Designing a minibinder against 5-carboxymethyl-2-hydroxymuconate Delta-isomerase

The target sequence, from the betaproteobacterial isomerase: MPHLIVEYSENLTQFDPSACLAAANVALVASGHFEEVDVKSRAHCISTFRIGEQPNGRAFVAARLFILSGRSLQIKQDLSLRILQTLQEQVPSGTGMATQISVEVVDIDRGCYAKVVVEG

The starting binder, 65 residues long: SNLNEEEEEEFEELIRMRERIERALPRQLAAGGPISHIKIVLRGLASIPQQFADFAERVRRRLAQ

Predicted complex (target, then binder):
């Protein structure tokens, strides 16, 4: 743990999800709350979506950070803001596309989590 | 020290947090990535003084009770 999942609308044609994940991982490590090797992220391009009642001109980037439970609300708020700043810096601006960017932090039950490392 | 047990644990976590942030800079320099990644790490480093100051203020308020 942690895992970052980023979903983005397909109409963000100039968005680079690989570069976004690289920058987001740097930001999560630079938060000091995680060991570098434990930070994992992935992105999903969403081809079927709707924002409000308008068919075009709107886009989204929605991130969820899954962490083990037990961190304070202040730490979780700090993490969400750091990820948000990173996503904002990665989303193209001035394209005529109104893009909503959101981040949520989701606690995973520590008692139900299992992990093993397989050596390479 | 004047720190109670919970405050001592919090301070040790702040030290560990600082160490993780500080290790990120040489890692990013060695990676050869974009300058924007260096800027992200520098923002992380810049947050450290305020986090220690916030801790110190909480302890000071408790001791003044």
């Amino acid at each position: 743990m942690p895992h970052l999942i980023v979903e983005y609308s397909e109409n963000l044609t100039q968005f680079d999800p690989s570069a976004c994940l690289a920058a987001a991982n740097v930001a999560l490590v630079a938060s000091g709350h995680f060991e570098e090797v434990d930070v994992k992220s992935r992105a999903h391009c969403i081809s079927t979506f709707r924002i409000g009642e308008q068919p075009n001109g709107r886009a989204f980037v929605a991130a969820r950070l899954f962490i083990l439970s037990g961190r304070s609300l202040q730490i979780k708020q700090d993490l969400s803001l750091r990820i948000l700043q990173t996503l904002q810096e990665q989303v193209p601006s001035g394209t005529g596309m109104a893009t909503q960017i959101s981040v949520e932090v989701v606690d995973i039950d520590r008692g139900c989590y299992a992990k093993v490392v397989v050596e390479g | 020290s004047n720190l109670n047990e919970e405050e001592e644990e919090e301070f040790e976590e702040l030290i560990r947090m600082r160490e993780r942030i500080e290790r990120a800079l040489p890692r990013q320099l060695a990676a050869g990535g974009p300058i924007s990644h260096i800027k992200i790490v520098l923002r992380g480093l810049a947050s450290i003084p305020q986090q220690f100051a916030d801790f110190a203020e909480r302890v000071r308020r408790r001791l003044a009770q």

The site on the target has three parts: a largely nonpolar helical stretch from A22 to S31, a loop from G32 to E35 with the acidic E36 just beyond, and a polar helical patch of R82, Q85 and E89. The binder's first helix brings M17, R20 and I21 to the region around target G32, R23 to E35, R27 to E36 and Q28 to V26. Its second helix lays H37 and I40 along the nonpolar stretch, while R43 and S47 reach the polar patch.

All structures and outcomes here are computed, and no experiment backs them. Each round is made on the running best and compared with it.

1. Problem: How would P26V, in the binder's first helix, change its predicted engagement with the target? Solution: It leaves engagement about the same. Neither proline nor valine makes steady contact with the target from here, and binder Q28 loses its contact with target V26 at no evident cost. Replacing a helical proline restores a backbone NH, but that brings no clear benefit. The running best keeps P26.

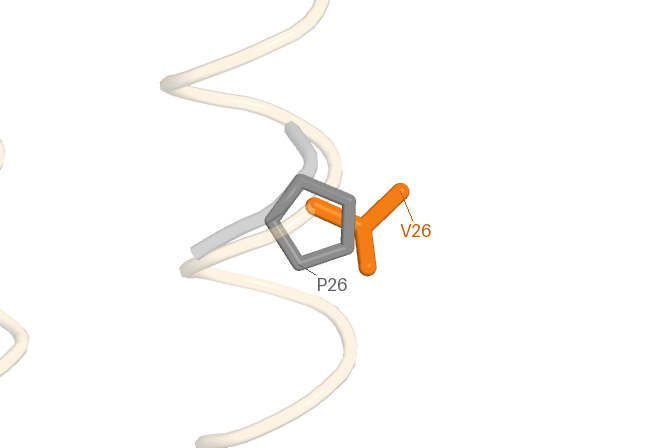
P26V, with no target residue near enough to draw; the close-ups show old side chains in gray, new ones in orange and target residues in blue. These views use one predicted model apiece and draw its polar contacts as dashes; only those that persist from model to model count as bonds in the text.

2. Problem: Is predicted binding better after M17S/Q28N, or not? Solution: Better, yes. Binder M17 rests against target G32; serine stays there and adds a hydrogen bond to the glycine's backbone, which has no side chain to shield it. Binder N28, shorter than glutamine, keeps the contact with target V26. The new bond may help, but the substitutions arrive together and neither can claim the gain. Both enter the running best.

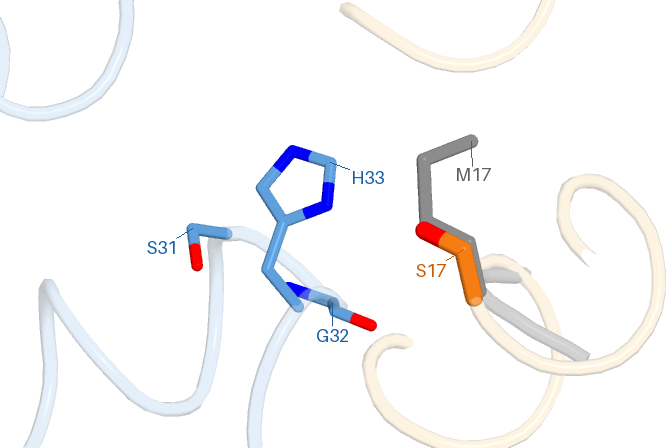
M17S beside target S31, G32 and H33.

3. Problem: After I21E/I40T, does predicted binding go down? Solution: Yes, steeply, and the binder cannot be placed with confidence. In the running best, I21 on the first helix lies against target A30, S31 and G32, and I40 on the second covers A23, V26 and A27. These surfaces offer little to a charge or a hydroxyl, so making both residues polar probably undermines the hydrophobic center of the interface. The isoleucines stay.

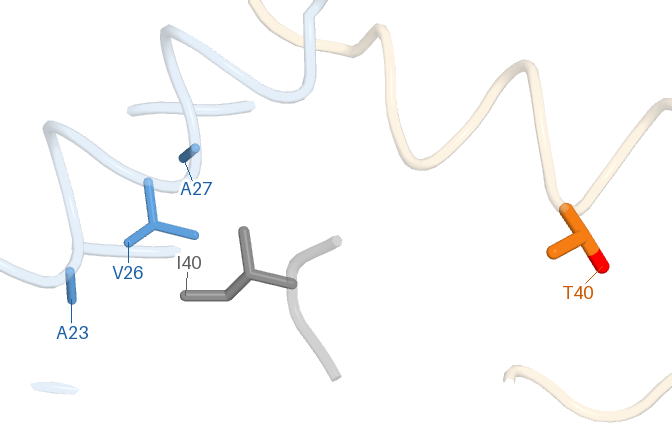
I40T, overlaid on the earlier pose, with target A23, V26 and A27.

4. Problem: What would R20Y do to the binder's modelled engagement? Solution: It weakens engagement greatly, leaving no reliable pose. Binder R20 lies along target G32 and E35, hydrogen-bonds to the G32 backbone and forms a salt bridge with E35. Tyrosine is rigid and uncharged, and presumably cannot serve both backbone and carboxylate as arginine does. This substitution is made alone, so the loss belongs to position 20, and R20 stays.

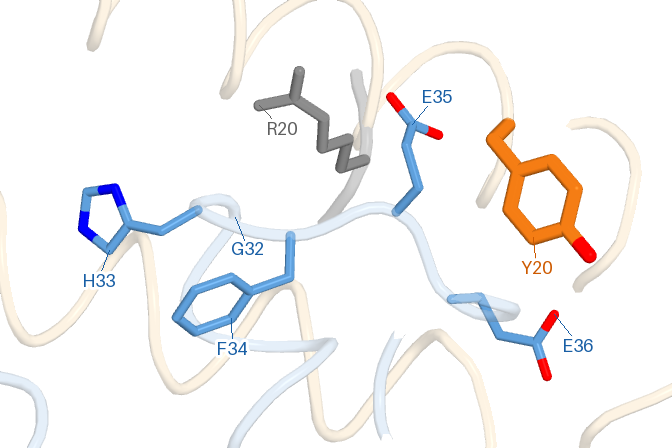
R20Y, overlaid on the earlier pose, beside target residues G32 to E36.

5. Problem: Is binding expected to be better after S17Q, or not? Solution: It is worse. Glutamine still touches target G32, but exchanges serine's backbone hydrogen bond for one to target H33. The longer polar side chain may pay more in lost freedom and lost water than that bond returns. The running best keeps S17.

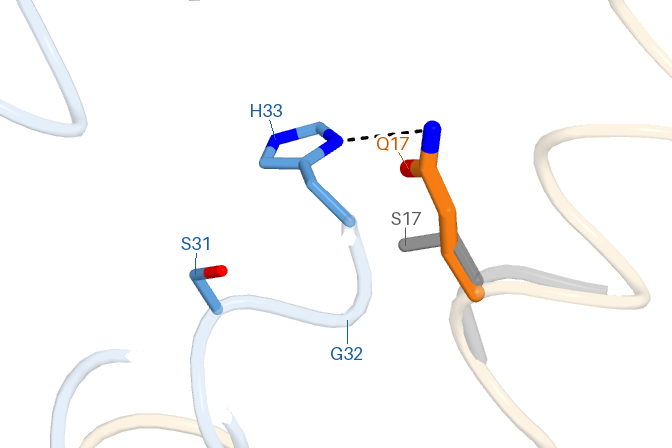
S17Q beside target S31, G32 and H33.

6. Problem: Does predicted binding fall after S17N/V41I? Solution: Yes, a long way. Binder N17 trades the bond to the target G32 backbone for one to H33, as glutamine does. On the second helix, V41 only grazes target V26 and A30; isoleucine settles against V26, while binder N28 loses its contact there. The extra bulk may shift the fit, though either substitution could be responsible. Neither is kept.

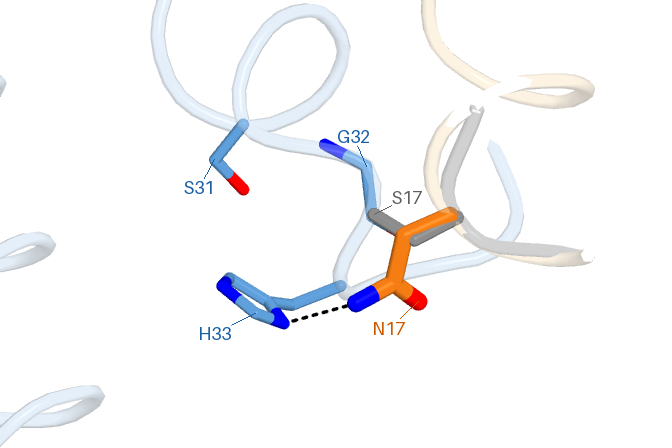
S17N beside target S31, G32 and H33.

7. Problem: How would E19A/P49K change the computed engagement? Solution: It strengthens engagement. The contacts do not explain this: neither position touches the target steadily before or after, and binder R43 even loses its contact with target Q85. Alanine favors a helix, removing a proline could steady the second helix, and the pair makes the binder more positive opposite a site with several glutamates. These remain possibilities, and both substitutions join the running best.

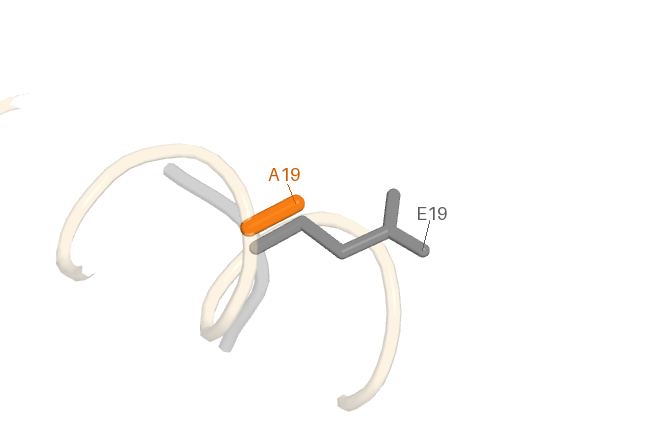
E19A, with no target residue near enough to draw.

8. Problem: Is modelled binding better after I21F/R43A, or not? Solution: It is far worse, with no dependable placement of the binder. Phenylalanine keeps position 21 nonpolar, but its ring may be too large for the space isoleucine fills beside target A30, S31 and G32. Alanine cannot make the salt bridge that binder R43 forms with target E89. Either could do the damage, and both are dropped.

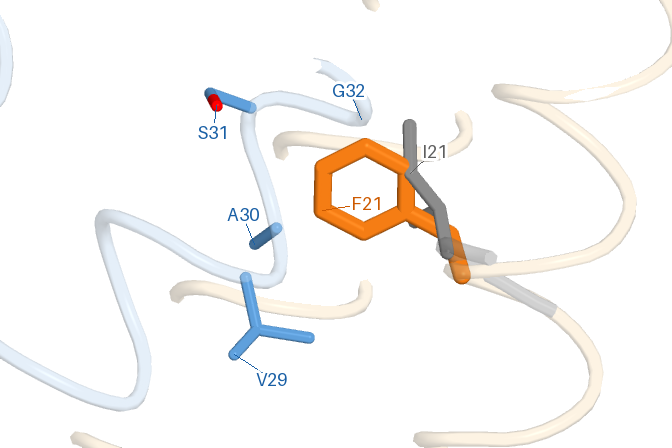
I21F, overlaid on the earlier pose, with target V29, A30, S31 and G32.

9. Problem: After R27Y/R43K, does predicted binding drop? Solution: Yes, sharply, and the pose becomes uncertain. Binder R27 lies against target E36, and tyrosine removes the positive charge near that acid. Lysine preserves the charge at 43, but lacks the reach and broad guanidinium group that arginine offers target E89. The pair cannot tell us whether lysine alone would be tolerated. Both arginines remain.

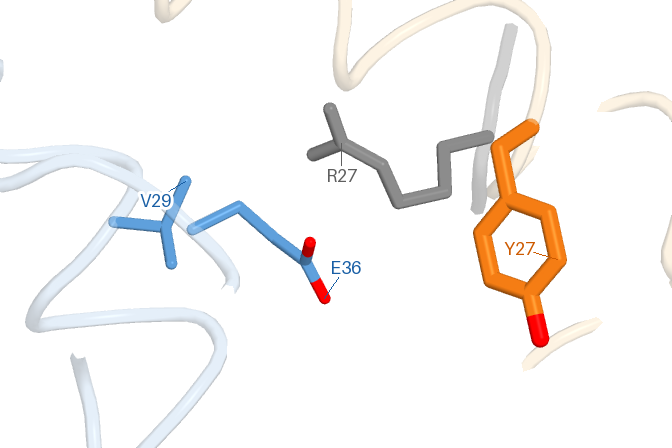
R27Y, overlaid on the earlier pose, with target V29 and E36.

10. Problem: How would S17M alter the binder's expected engagement? Solution: It strengthens engagement. Methionine gives up the hydrogen bond to the target G32 backbone and lies across both G32 and H33, suggesting that a flexible nonpolar chain is worth more here than that bond. This restores the starting residue, so the gain in round 2 may owe more to Q28N, although the binder has also changed elsewhere since then. M17 goes into the running best.

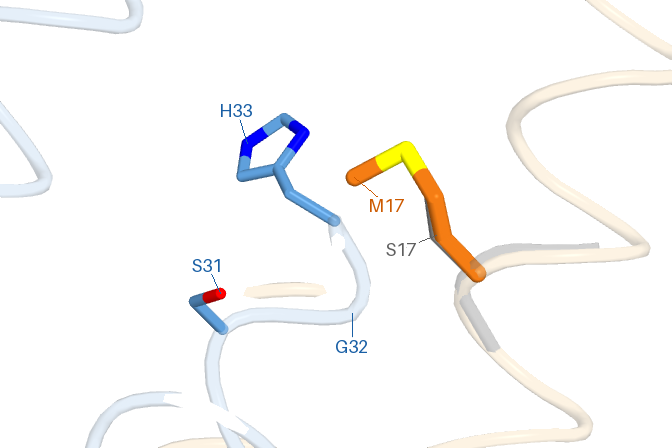
S17M beside target S31, G32 and H33.

11. Problem: Is predicted binding better after H37R, or not? Solution: It is much worse, and no trustworthy pose emerges. On the second helix, the compact ring of binder H37 sits against target A22, A23 and V26. Arginine brings a long, charged side chain to a nonpolar patch with no acid among those residues, which probably explains the loss. H37 is retained.

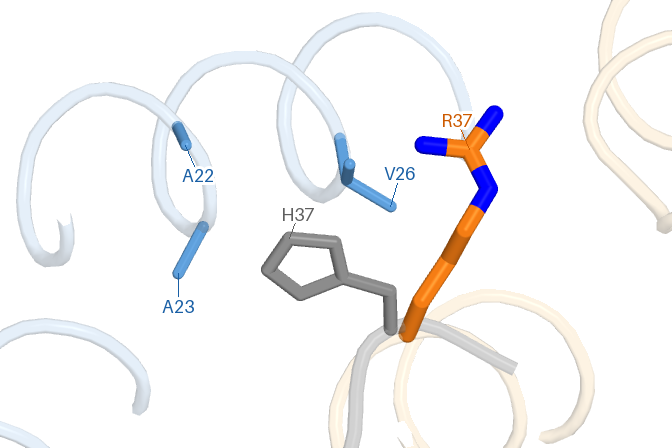
H37R with target A22, A23 and V26.

12. Problem: Does computed binding go down after R27V? Solution: Yes, by a large margin. Valine makes no steady contact where arginine reaches target E36, and neighboring binder N28 comes away from target V26. Together with round 9, this suggests that position 27 needs arginine's length and perhaps its charge, even though no salt bridge is seen. R27 stays.

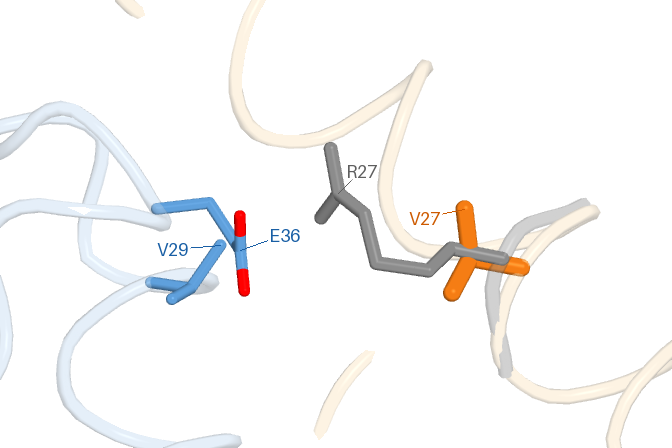
R27V with target V29 and E36.

13. Problem: What would R43Q/G44P do to predicted engagement? Solution: It weakens engagement severely, and the binder finds no convincing position. Neutral glutamine cannot replace the salt bridge from binder R43 to target E89. Binder G44 only brushes target A30 and R82, but a proline there may bend the second helix. Every replacement of R43 so far has fared badly, though always alongside another substitution. The running best is unchanged.

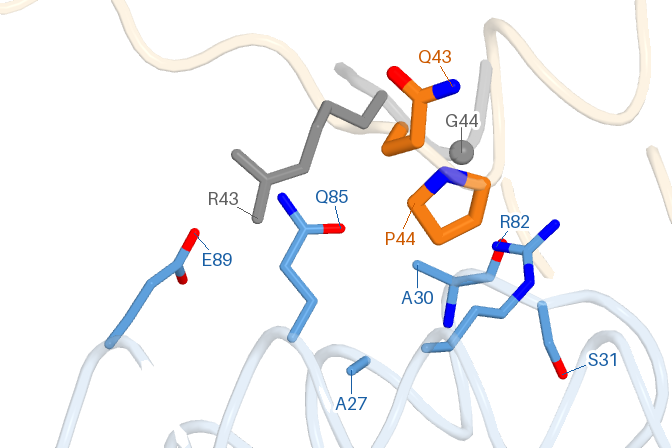
R43Q/G44P, overlaid on the earlier pose, with target A27, A30, S31, R82, Q85 and E89.

14. Problem: Is binding predicted to be better after R20H/R23K, or not? Solution: It is far worse. Binder H20 looks well connected, staying against target G32 and E35 and hydrogen-bonding to E35 and to the backbone of G32 and F34. Yet the salt bridges from R20 and R23 to target E35 are gone, and K23 makes no steady contact despite its charge. As with R20Y, lost charge pairing is a likely cause, and added hydrogen bonds do not make up for it. The arginines stay.

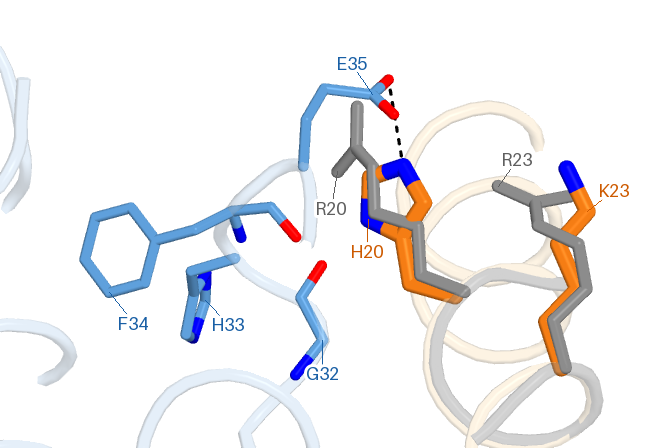
R20H/R23K with target G32, H33, F34 and E35.

15. Problem: After M17I/V41I, does modelled binding decline? Solution: Yes, heavily. Binder I17 touches target G32 and H33 just as methionine does, and binder R43 regains target Q85. As in round 6, I41 meets target V26 while binder N28 loses it. That repetition casts suspicion on V41I, but it is never tested alone, and a branched residue at 17 may also fit poorly. Neither is carried forward.

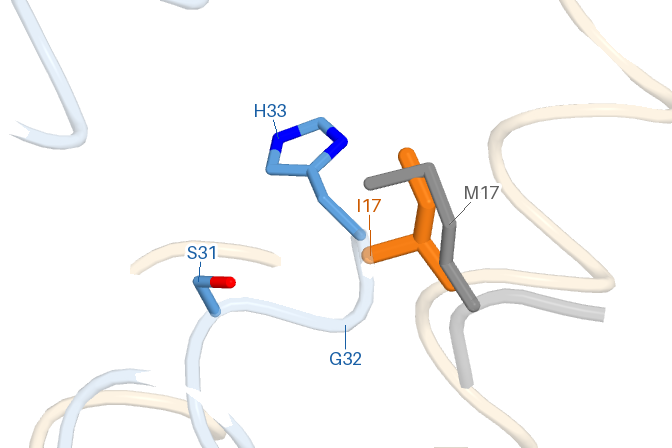
M17I beside target S31, G32 and H33.

16. Problem: How would M17F/I21K change the binder's predicted engagement? Solution: It weakens engagement drastically, and the model cannot settle on a pose. A rigid ring replaces the pliable methionine over target G32 and H33, and a charge replaces the isoleucine against A30, S31 and G32. Glutamate, phenylalanine and lysine at 21 all accompany large losses, consistent with a need for a medium-sized nonpolar residue, although none is isolated. Both substitutions are discarded.

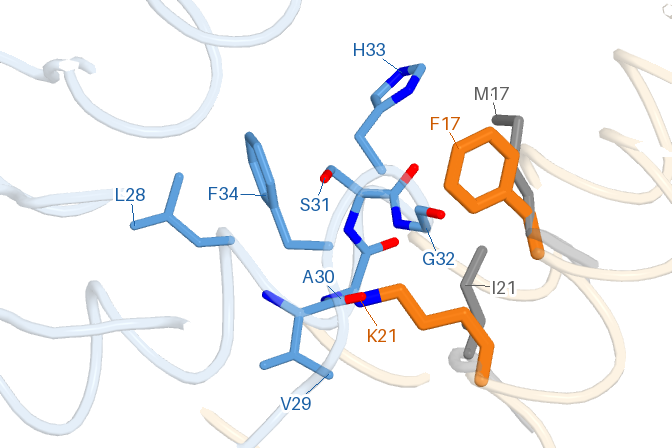
M17F/I21K, overlaid on the earlier pose, with target residues L28 to F34.

The overall best is the design from round 10, which differs from the start by E19A/Q28N/P49K. Its modelled interface is confident, and it is predicted to bind far better than the starting binder.

The final sequence: SNLNEEEEEEFEELIRMRARIERALPRNLAAGGPISHIKIVLRGLASIKQQFADFAERVRRRLAQ

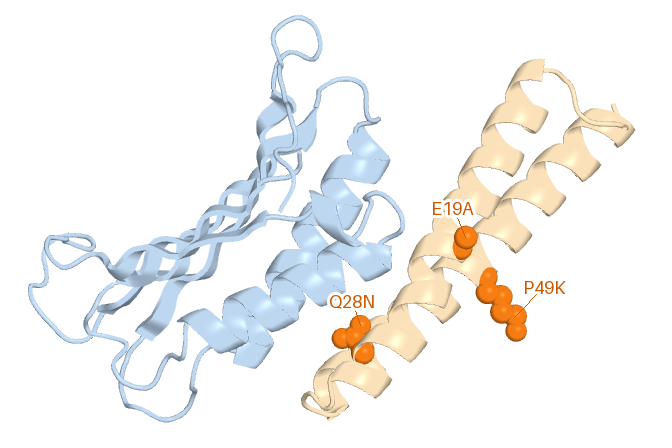
The whole final complex, with the target in pale blue, the binder in pale orange and side chains that differ from the start as orange spheres.

What does this target want from a binder? At its acidic residues, the predictions favor arginines: binder R20 and R23 at target E35, R27 beside E36, and R43 at E89. Single substitutions support R20 and R27 directly, while the case for R23 and R43 rests on pairs. Along the target's nonpolar helix and the adjoining loop, they favor moderate, uncharged side chains: binder I21 and I40, compact H37, N28 at target V26, and flexible M17 over G32 and H33. Binder S47 supplies a hydrogen bond to target R82 but is untested, and A19 with K49 helps from outside the interface.

The predictions argue against replacing those arginines, bringing charge to the nonpolar patch, or placing an amide at 17. With less certainty, they also disfavor aromatic rings at 17 or 21, extra bulk at 41 and proline at 44.